Designing a minibinder against a Streptomyces MarR family transcriptional regulator

The binder covers a surface of this MarR family regulator that includes a helix near the N terminus, the hydrophobic loop after it, and a proline-containing loop toward the C terminus. The binder has 71 residues and meets this surface with two helices. All structures and outcomes here are computed predictions, untested by experiment.

Target sequence: MPPPFTTATDRTLMLLPFDKWISIDAVARRAKIDKDTALSVMRAGRRRGVLRTRGKGTAQQVMRVHPGPRRTIRRSAEPER

Starting binder: SARRRRLRRLKKALKAVKKALEAINKITTALADNGGSEEAERIMERLLRINGILDAQYYDISVEIEEAEEQ

Backbone model:
Amino acid sequence: MPPPFTTATDRTLMLLPFDKWISIDAVARRAKIDKDTALSVMRAGRRRGVLRTRGKGTAQQVMRVHPGPRRTIRRSAEPER
Amino acid sequence: SARRRRLRRLKKALKAVKKALEAINKITTALADNGGSEEAERIMERLLRINGILDAQYYDISVEIEEAEEQ
């Protein structure tokens, strides 16, 4: 049987909530993957434009966003929400 | 104006695609929490494909909105 074409990266990205900052640990817990894999997913998602990141190293947070034009129309401040 | 009406339609379509992606996220989150059944994994794989299609659609509509706003 041919293996499925879906990657663990795509599966993990699909599980992340939109427009909410979450920790790398939360990514790992939601997708049931180890932290190193979650960091790899974070880098891939950022590269594809479907994640934004903030912070440093393992303290980084990620937010799933919809891919859009490079004009960065929605840099909305989310100070508390 | 024709431009304003087109922009309104595009933004409405974008909102609908966004809501669909959010609904898929709720379903896949629930399936992942109860993972382990063959049925749940089959549904997950189908939703993954649909999610990819909707992501692409979201991007395409976003480009159309940007182009319309430049005119």

Each mutant is made from, and compared with, the current lead, initially the starting binder. Residues belong to the binder unless marked as the target's.

1. What does p.Lys18His/p.Met44Lys do? It is expected to hurt greatly. In the current lead, Lys18 on helix 1 rests against target His66, and Met44 on helix 2 grazes target Arg11 and Met14. The mutant cannot be placed reliably on the target, so its contacts offer no explanation.

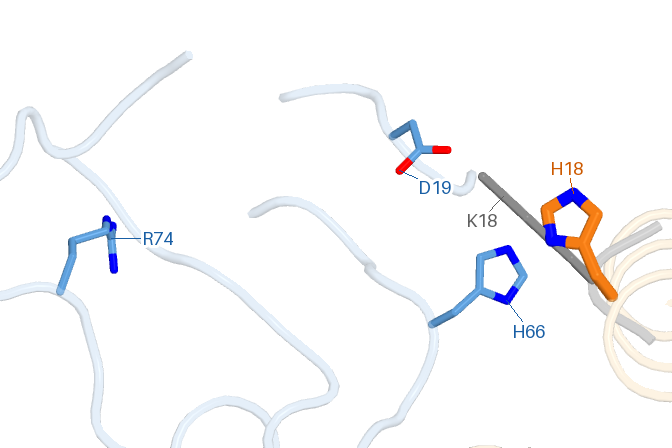
Close-up of p.Lys18His, with the old side chain gray, the new one orange, and target Asp19, His66 and Arg74 blue. Only one of the repeated predictions is pictured each time, with dashes for its possible hydrogen bonds; some don't hold up in repeat predictions, and the text doesn't count them.

2. How does p.Asn25Trp/p.Val63Trp fare? The calculation is essentially indifferent. Asn25 on helix 1 hydrogen-bonds to the target backbone at Met14 and Leu16; tryptophan bonds at Leu15 and Leu16 and lies along that loop. Trp63 on helix 2 meets target Pro69 more fully, but Ile24 leaves target Met14, perhaps offsetting the gains.

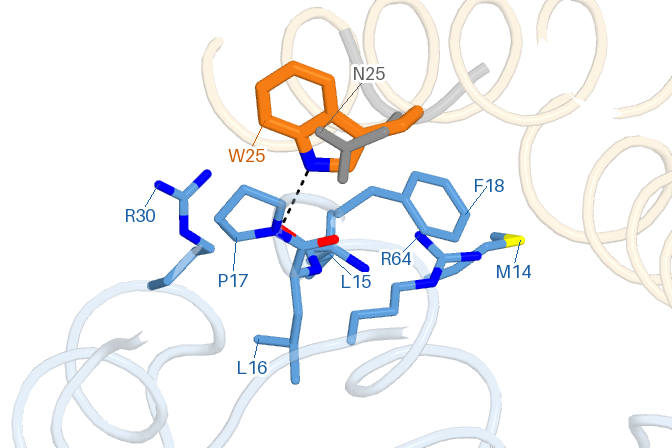
Close-up of p.Asn25Trp with target Met14, Leu15, Leu16 and Pro17.

3. What follows from p.Ile24Tyr/p.Met44Phe/p.Leu47Ile? The calculation strongly disfavors it. Phe44 reaches target Arg11 and Leu15, but none of the mutated positions keeps its contact with target Met14. Uncovering that hydrophobic side chain may be the cost.

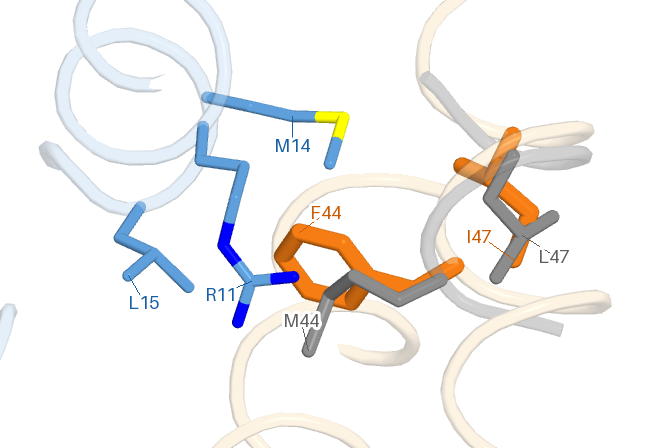
The mutations p.Met44Phe/p.Leu47Ile with target Arg11, Met14 and Leu15.

4. What about p.Leu48Ala/p.Tyr59Arg, both on helix 2? This pair is expected to help and becomes the current lead. Ala48 gives up target Thr6 but stays against target Asp10, Arg11 and Met14, while position 59 shifts from target Gly68 to Pro67. Thr28 gains a hydrogen bond to the target's Met14 backbone, and Glu22 escapes the like charge of target Asp19, suggesting a better-seated binder.

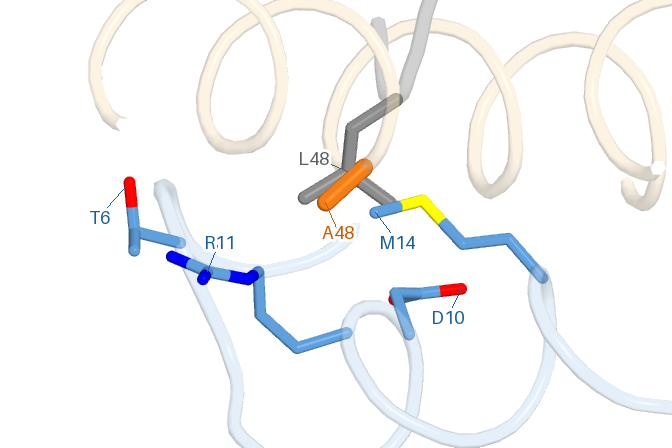
Close-up of p.Leu48Ala with target Thr6, Asp10, Arg11 and Met14.

5. How does p.Asn25Gln/p.Ala32Val/p.Met44Leu compare? It is disfavored. Asn25 bonds to the target backbone at Met14, Leu15 and Leu16, whereas the longer glutamine bonds only at Leu15. Val32 trades a backbone hydrogen bond with target Lys32 for contact with target Leu15. Leu44 loosens from target Met14, and Thr28 loses its bond there. No single cause is isolated.

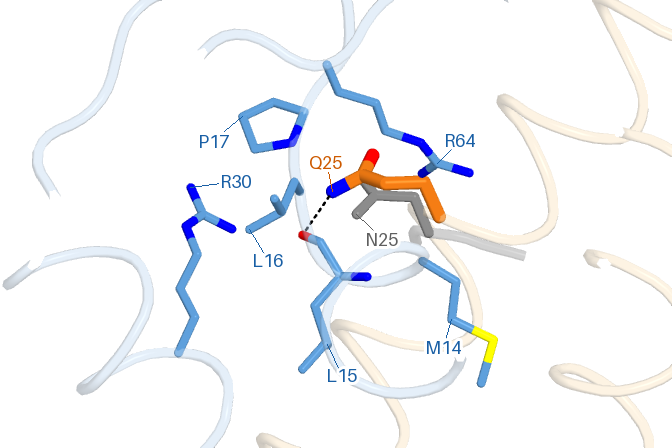
The mutation p.Asn25Gln with target Met14, Leu15, Leu16 and Pro17.

6. And p.Asn25Gln/p.Leu31Thr, both on helix 1? It is expected to hurt. Position 31 makes no lasting target contact either way. Gln25 again keeps only the bond to target Leu15, while target Met14 loses its packing with Ile24 and Met44 and its bond to Thr28. Glutamine may fit poorly among these particular neighbors.

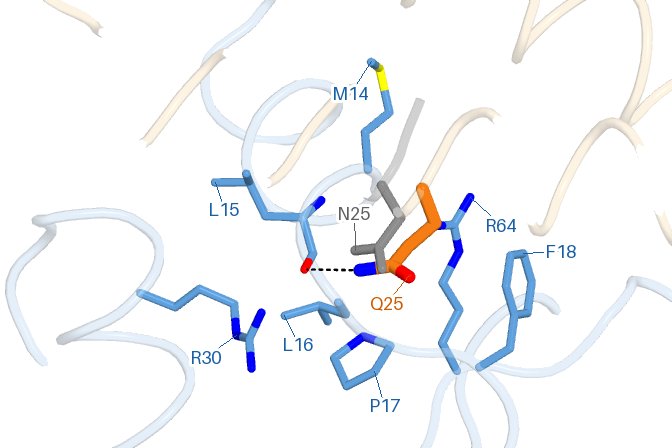
Close-up of p.Asn25Gln with target Leu15, Leu16, Pro17 and Phe18.

7. What is the effect of p.Glu22Asp/p.Asn25Asp/p.Glu66Leu? It is heavily disfavored. Asp22 swaps contact with target Phe18 for a hydrogen bond to target His66, and Leu66 stays on target Pro69. Asp25 forms a salt bridge with target Arg64 but loses the backbone bonds, plausibly because a carboxylate cannot donate hydrogen bonds as an amide does.

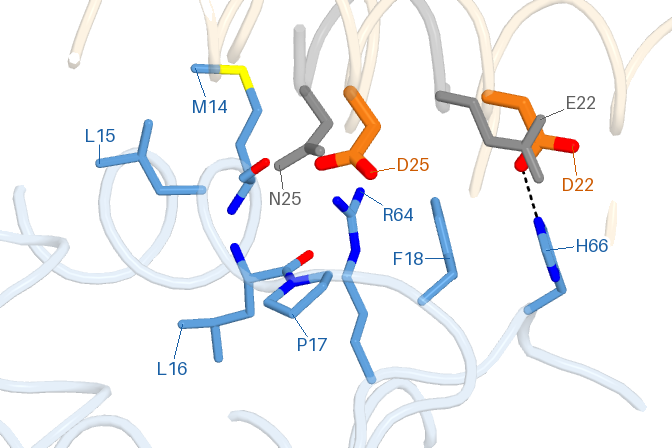
The mutations p.Glu22Asp/p.Asn25Asp with target Phe18, Arg64 and His66.

8. Where does p.Ile24Tyr/p.Ala48Asn/p.Tyr58Asn land? It is expected to hurt badly. Tyr24 again loses target Met14, and Asn48 loses target Asp10. On helix 2, Asn58 hydrogen-bonds to target His66 but lacks the ring that lay against it. New polar contacts apparently fail to repay the lost packing.

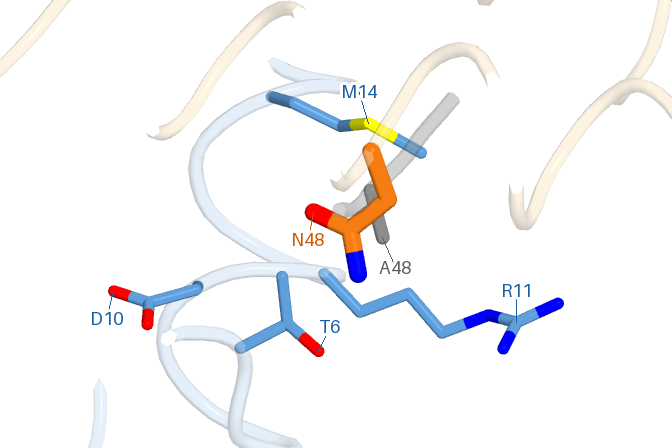
Close-up of p.Ala48Asn with target Asp10, Arg11 and Met14.

9. What does p.Arg49Leu/p.Val63His bring? The prediction hardly moves. Position 49 exchanges target Phe5 for Thr7, and His63 only brushes target Pro69, where valine sat closely. These helix 2 positions seem tolerant.

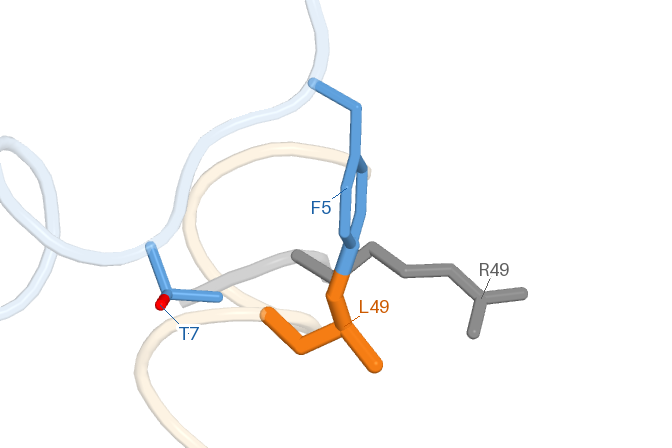
The mutation p.Arg49Leu with target Phe5 and Thr7.

10. How is p.Asn25Glu/p.Gly52Val/p.Ser62Ala judged? The calculation disfavors it. Glu25 replaces the backbone bonds with a salt bridge to target Arg30. Val52 presses against target Asp10, Ala48 loses target Asp10 and Arg11, and Ala62 keeps target Pro69. The acid may be a poor substitute, or valine's bulk may wedge helix 2 away.

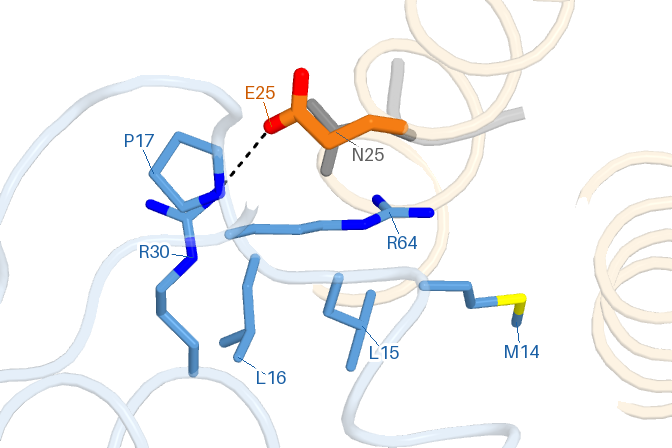
Close-up of p.Asn25Glu with target Pro17 and Arg30.

11. What happens with p.Glu22Tyr/p.Glu41Val? The pair is expected to hurt. Tyr22 retains contact with target Phe18, but Val41 on helix 2 cannot replace glutamate's salt bridge to target Arg11. That lost charge pair is the likelier cause.

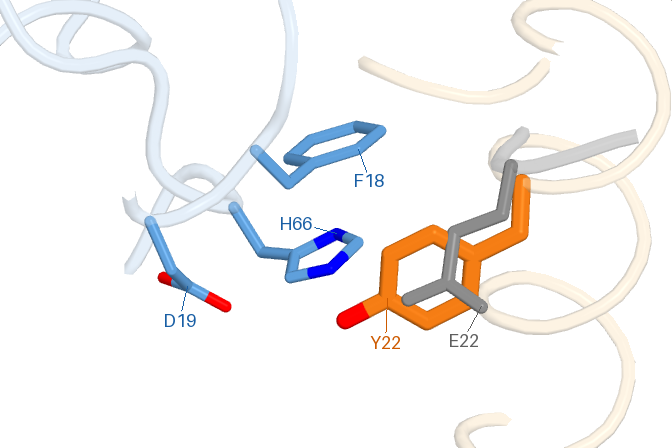
The mutation p.Glu22Tyr with target Phe18, Asp19 and His66.

12. How does p.Asn25Gln/p.Thr28Ala/p.Tyr58His fare? Favored by the calculation, it becomes the current lead. His58 keeps a ring against target His66 and Pro67 and adds a hydrogen bond to the latter's backbone. Ala28 loses threonine's bond but still touches target Met14, now joined by Leu47. Gln25 bonds to target Leu15, as in the disfavored glutamine mutants; a smaller neighbor may accommodate it, or His58 may outweigh its cost.

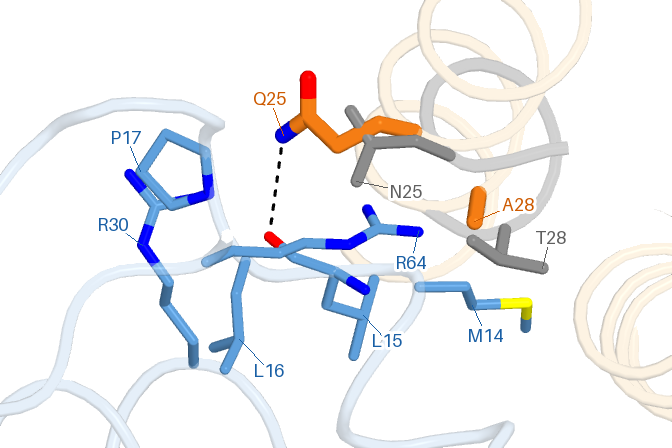
Close-up of p.Asn25Gln/p.Thr28Ala with target Met14, Leu15 and Leu16.

13. What comes of p.Ala28Gly/p.Arg59Tyr? It is disfavored. Glycine removes the methyl group that met target Met14 and generally destabilizes helices. Tyr59 spreads over the target's Pro67 to Pro69 but forfeits arginine's hydrogen bond to the target's Arg48 backbone. Either mutation could be responsible.

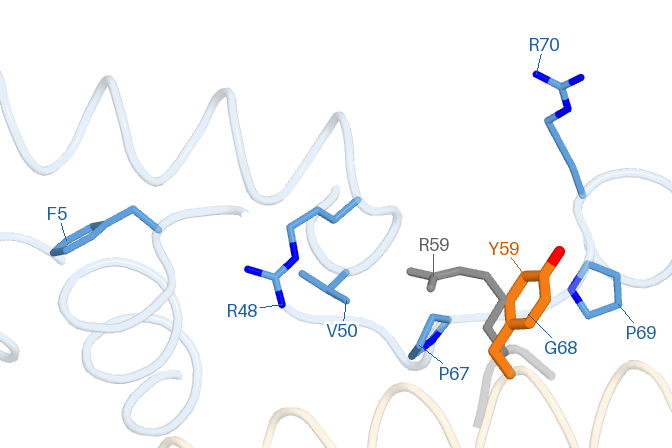
The mutation p.Arg59Tyr with target Arg48, Pro67, Gly68 and Pro69.

14. What about p.Glu22Tyr/p.Asn51Phe/p.Arg59Met? This set is expected to hurt severely. Tyr22 gains a hydrogen bond to target His66, but Phe51 on helix 2 sacrifices asparagine's bonds to target Asp10 and Arg64, and Met59 drops the bond to target Arg48. The added hydrophobic contact may not compensate.

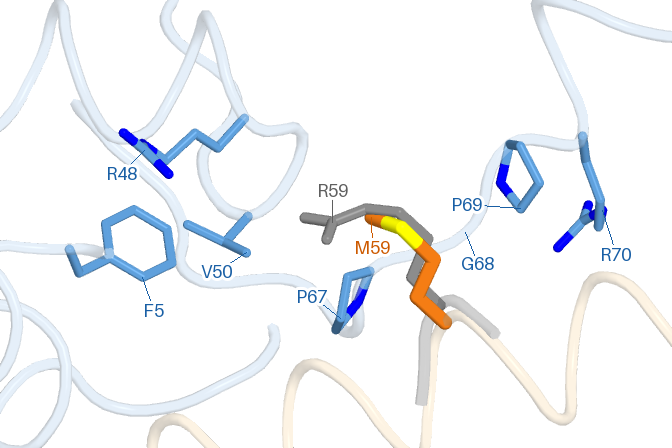
Close-up of p.Arg59Met with target Arg48, Pro67 and Arg70.

15. How does p.Ala32Leu/p.Ala48Thr/p.Glu66Tyr compare? It is neither favored nor disfavored. Leu32 trades a backbone bond for packing against target Leu15 and Lys32, and Thr48 adds target Thr6. Meanwhile Tyr66 eases off target Pro69 and Asn51 loses its bond to target Asp10, so the changes may cancel.

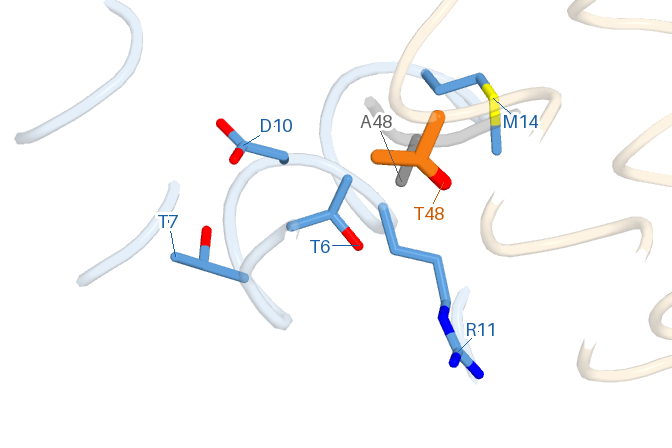
The mutation p.Ala48Thr with target Thr6, Asp10, Arg11 and Met14.

16. What does p.Lys18Arg/p.Met44Leu/p.Glu45Asp do? It is expected to help and is carried forward as the current lead. Arg18 preserves contact with target His66, as Leu44 does with target Arg11 and Met14. Glu45 only skimmed that arginine, whereas the shorter Asp45 forms a salt bridge with it, a plausible but unisolated source of the gain.

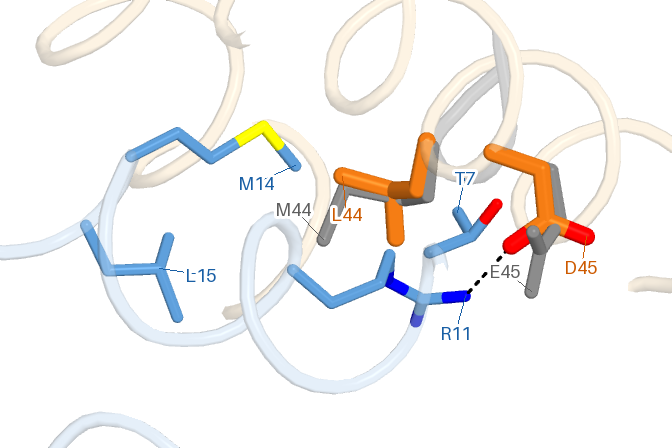
Close-up of p.Met44Leu/p.Glu45Asp with target Thr7, Arg11 and Met14.

17. What follows from p.Asp45Val/p.Asn51Tyr/p.Glu66Gln? The calculation finds little difference. Val45 loses the salt bridge and Tyr51 the bond to target Arg64. However, Tyr51 lies against target Asp10, Leu13 and Met14, Gln66 moves to target Arg70 and Ile73, and Arg18 and Glu22 gain hydrogen bonds, which together may compensate.

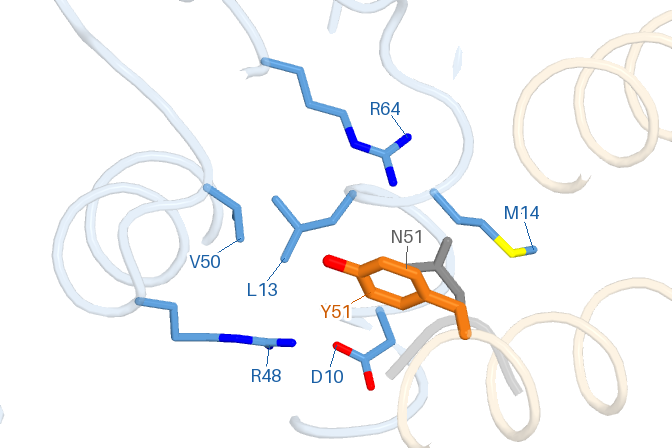
The mutation p.Asn51Tyr with target Asp10, Leu13, Met14 and Arg64.

The best design is mutant 16, which also carries the mutations of mutants 4 and 12 and is strongly favored over the start: SARRRRLRRLKKALKAVRKALEAIQKIATALADNGGSEEAERILDRLARINGILDAQHRDISVEIEEAEEQ

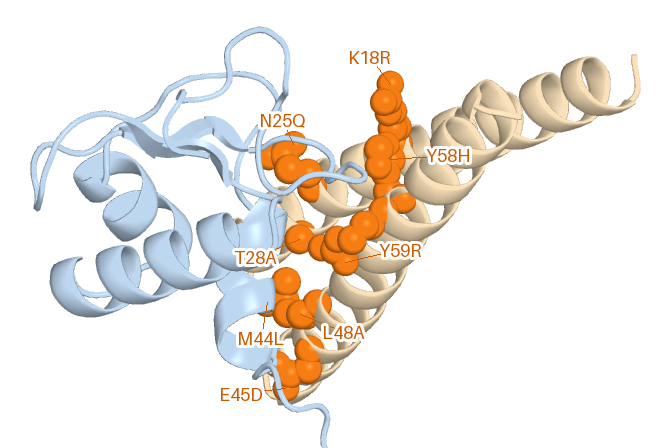
The final complex, with the target pale blue, the binder pale orange and side chains that differ from the start as orange spheres.

The predictions favor a binder that surrounds target Met14 with aliphatic side chains: Ile24, Ala28, Leu44, Leu47 and Ala48. Beside this patch, acids at 41 and 45 pair with target Arg11, although Asp45 can be lost without penalty alongside other mutations. Position 25 suits a neutral hydrogen-bond donor facing the target backbone around Leu15, with glutamine favored only in company with Ala28 and His58.

Farther along, the favored design sets Leu21 against target Phe18 and His66, a ring at 58 against target His66 and Pro67, and an arginine at 59 that bonds to the target's Arg48 backbone. Asn51 bonds to target Arg64, though tyrosine is tolerated there in one combination. Positions 49 and 63 appear permissive.

The predictions argue against acids at 25, tyrosine at 24, glycine at 28, and removing the acid at 41 or the ring at 58, with the caution that each of these appears only together with other mutations.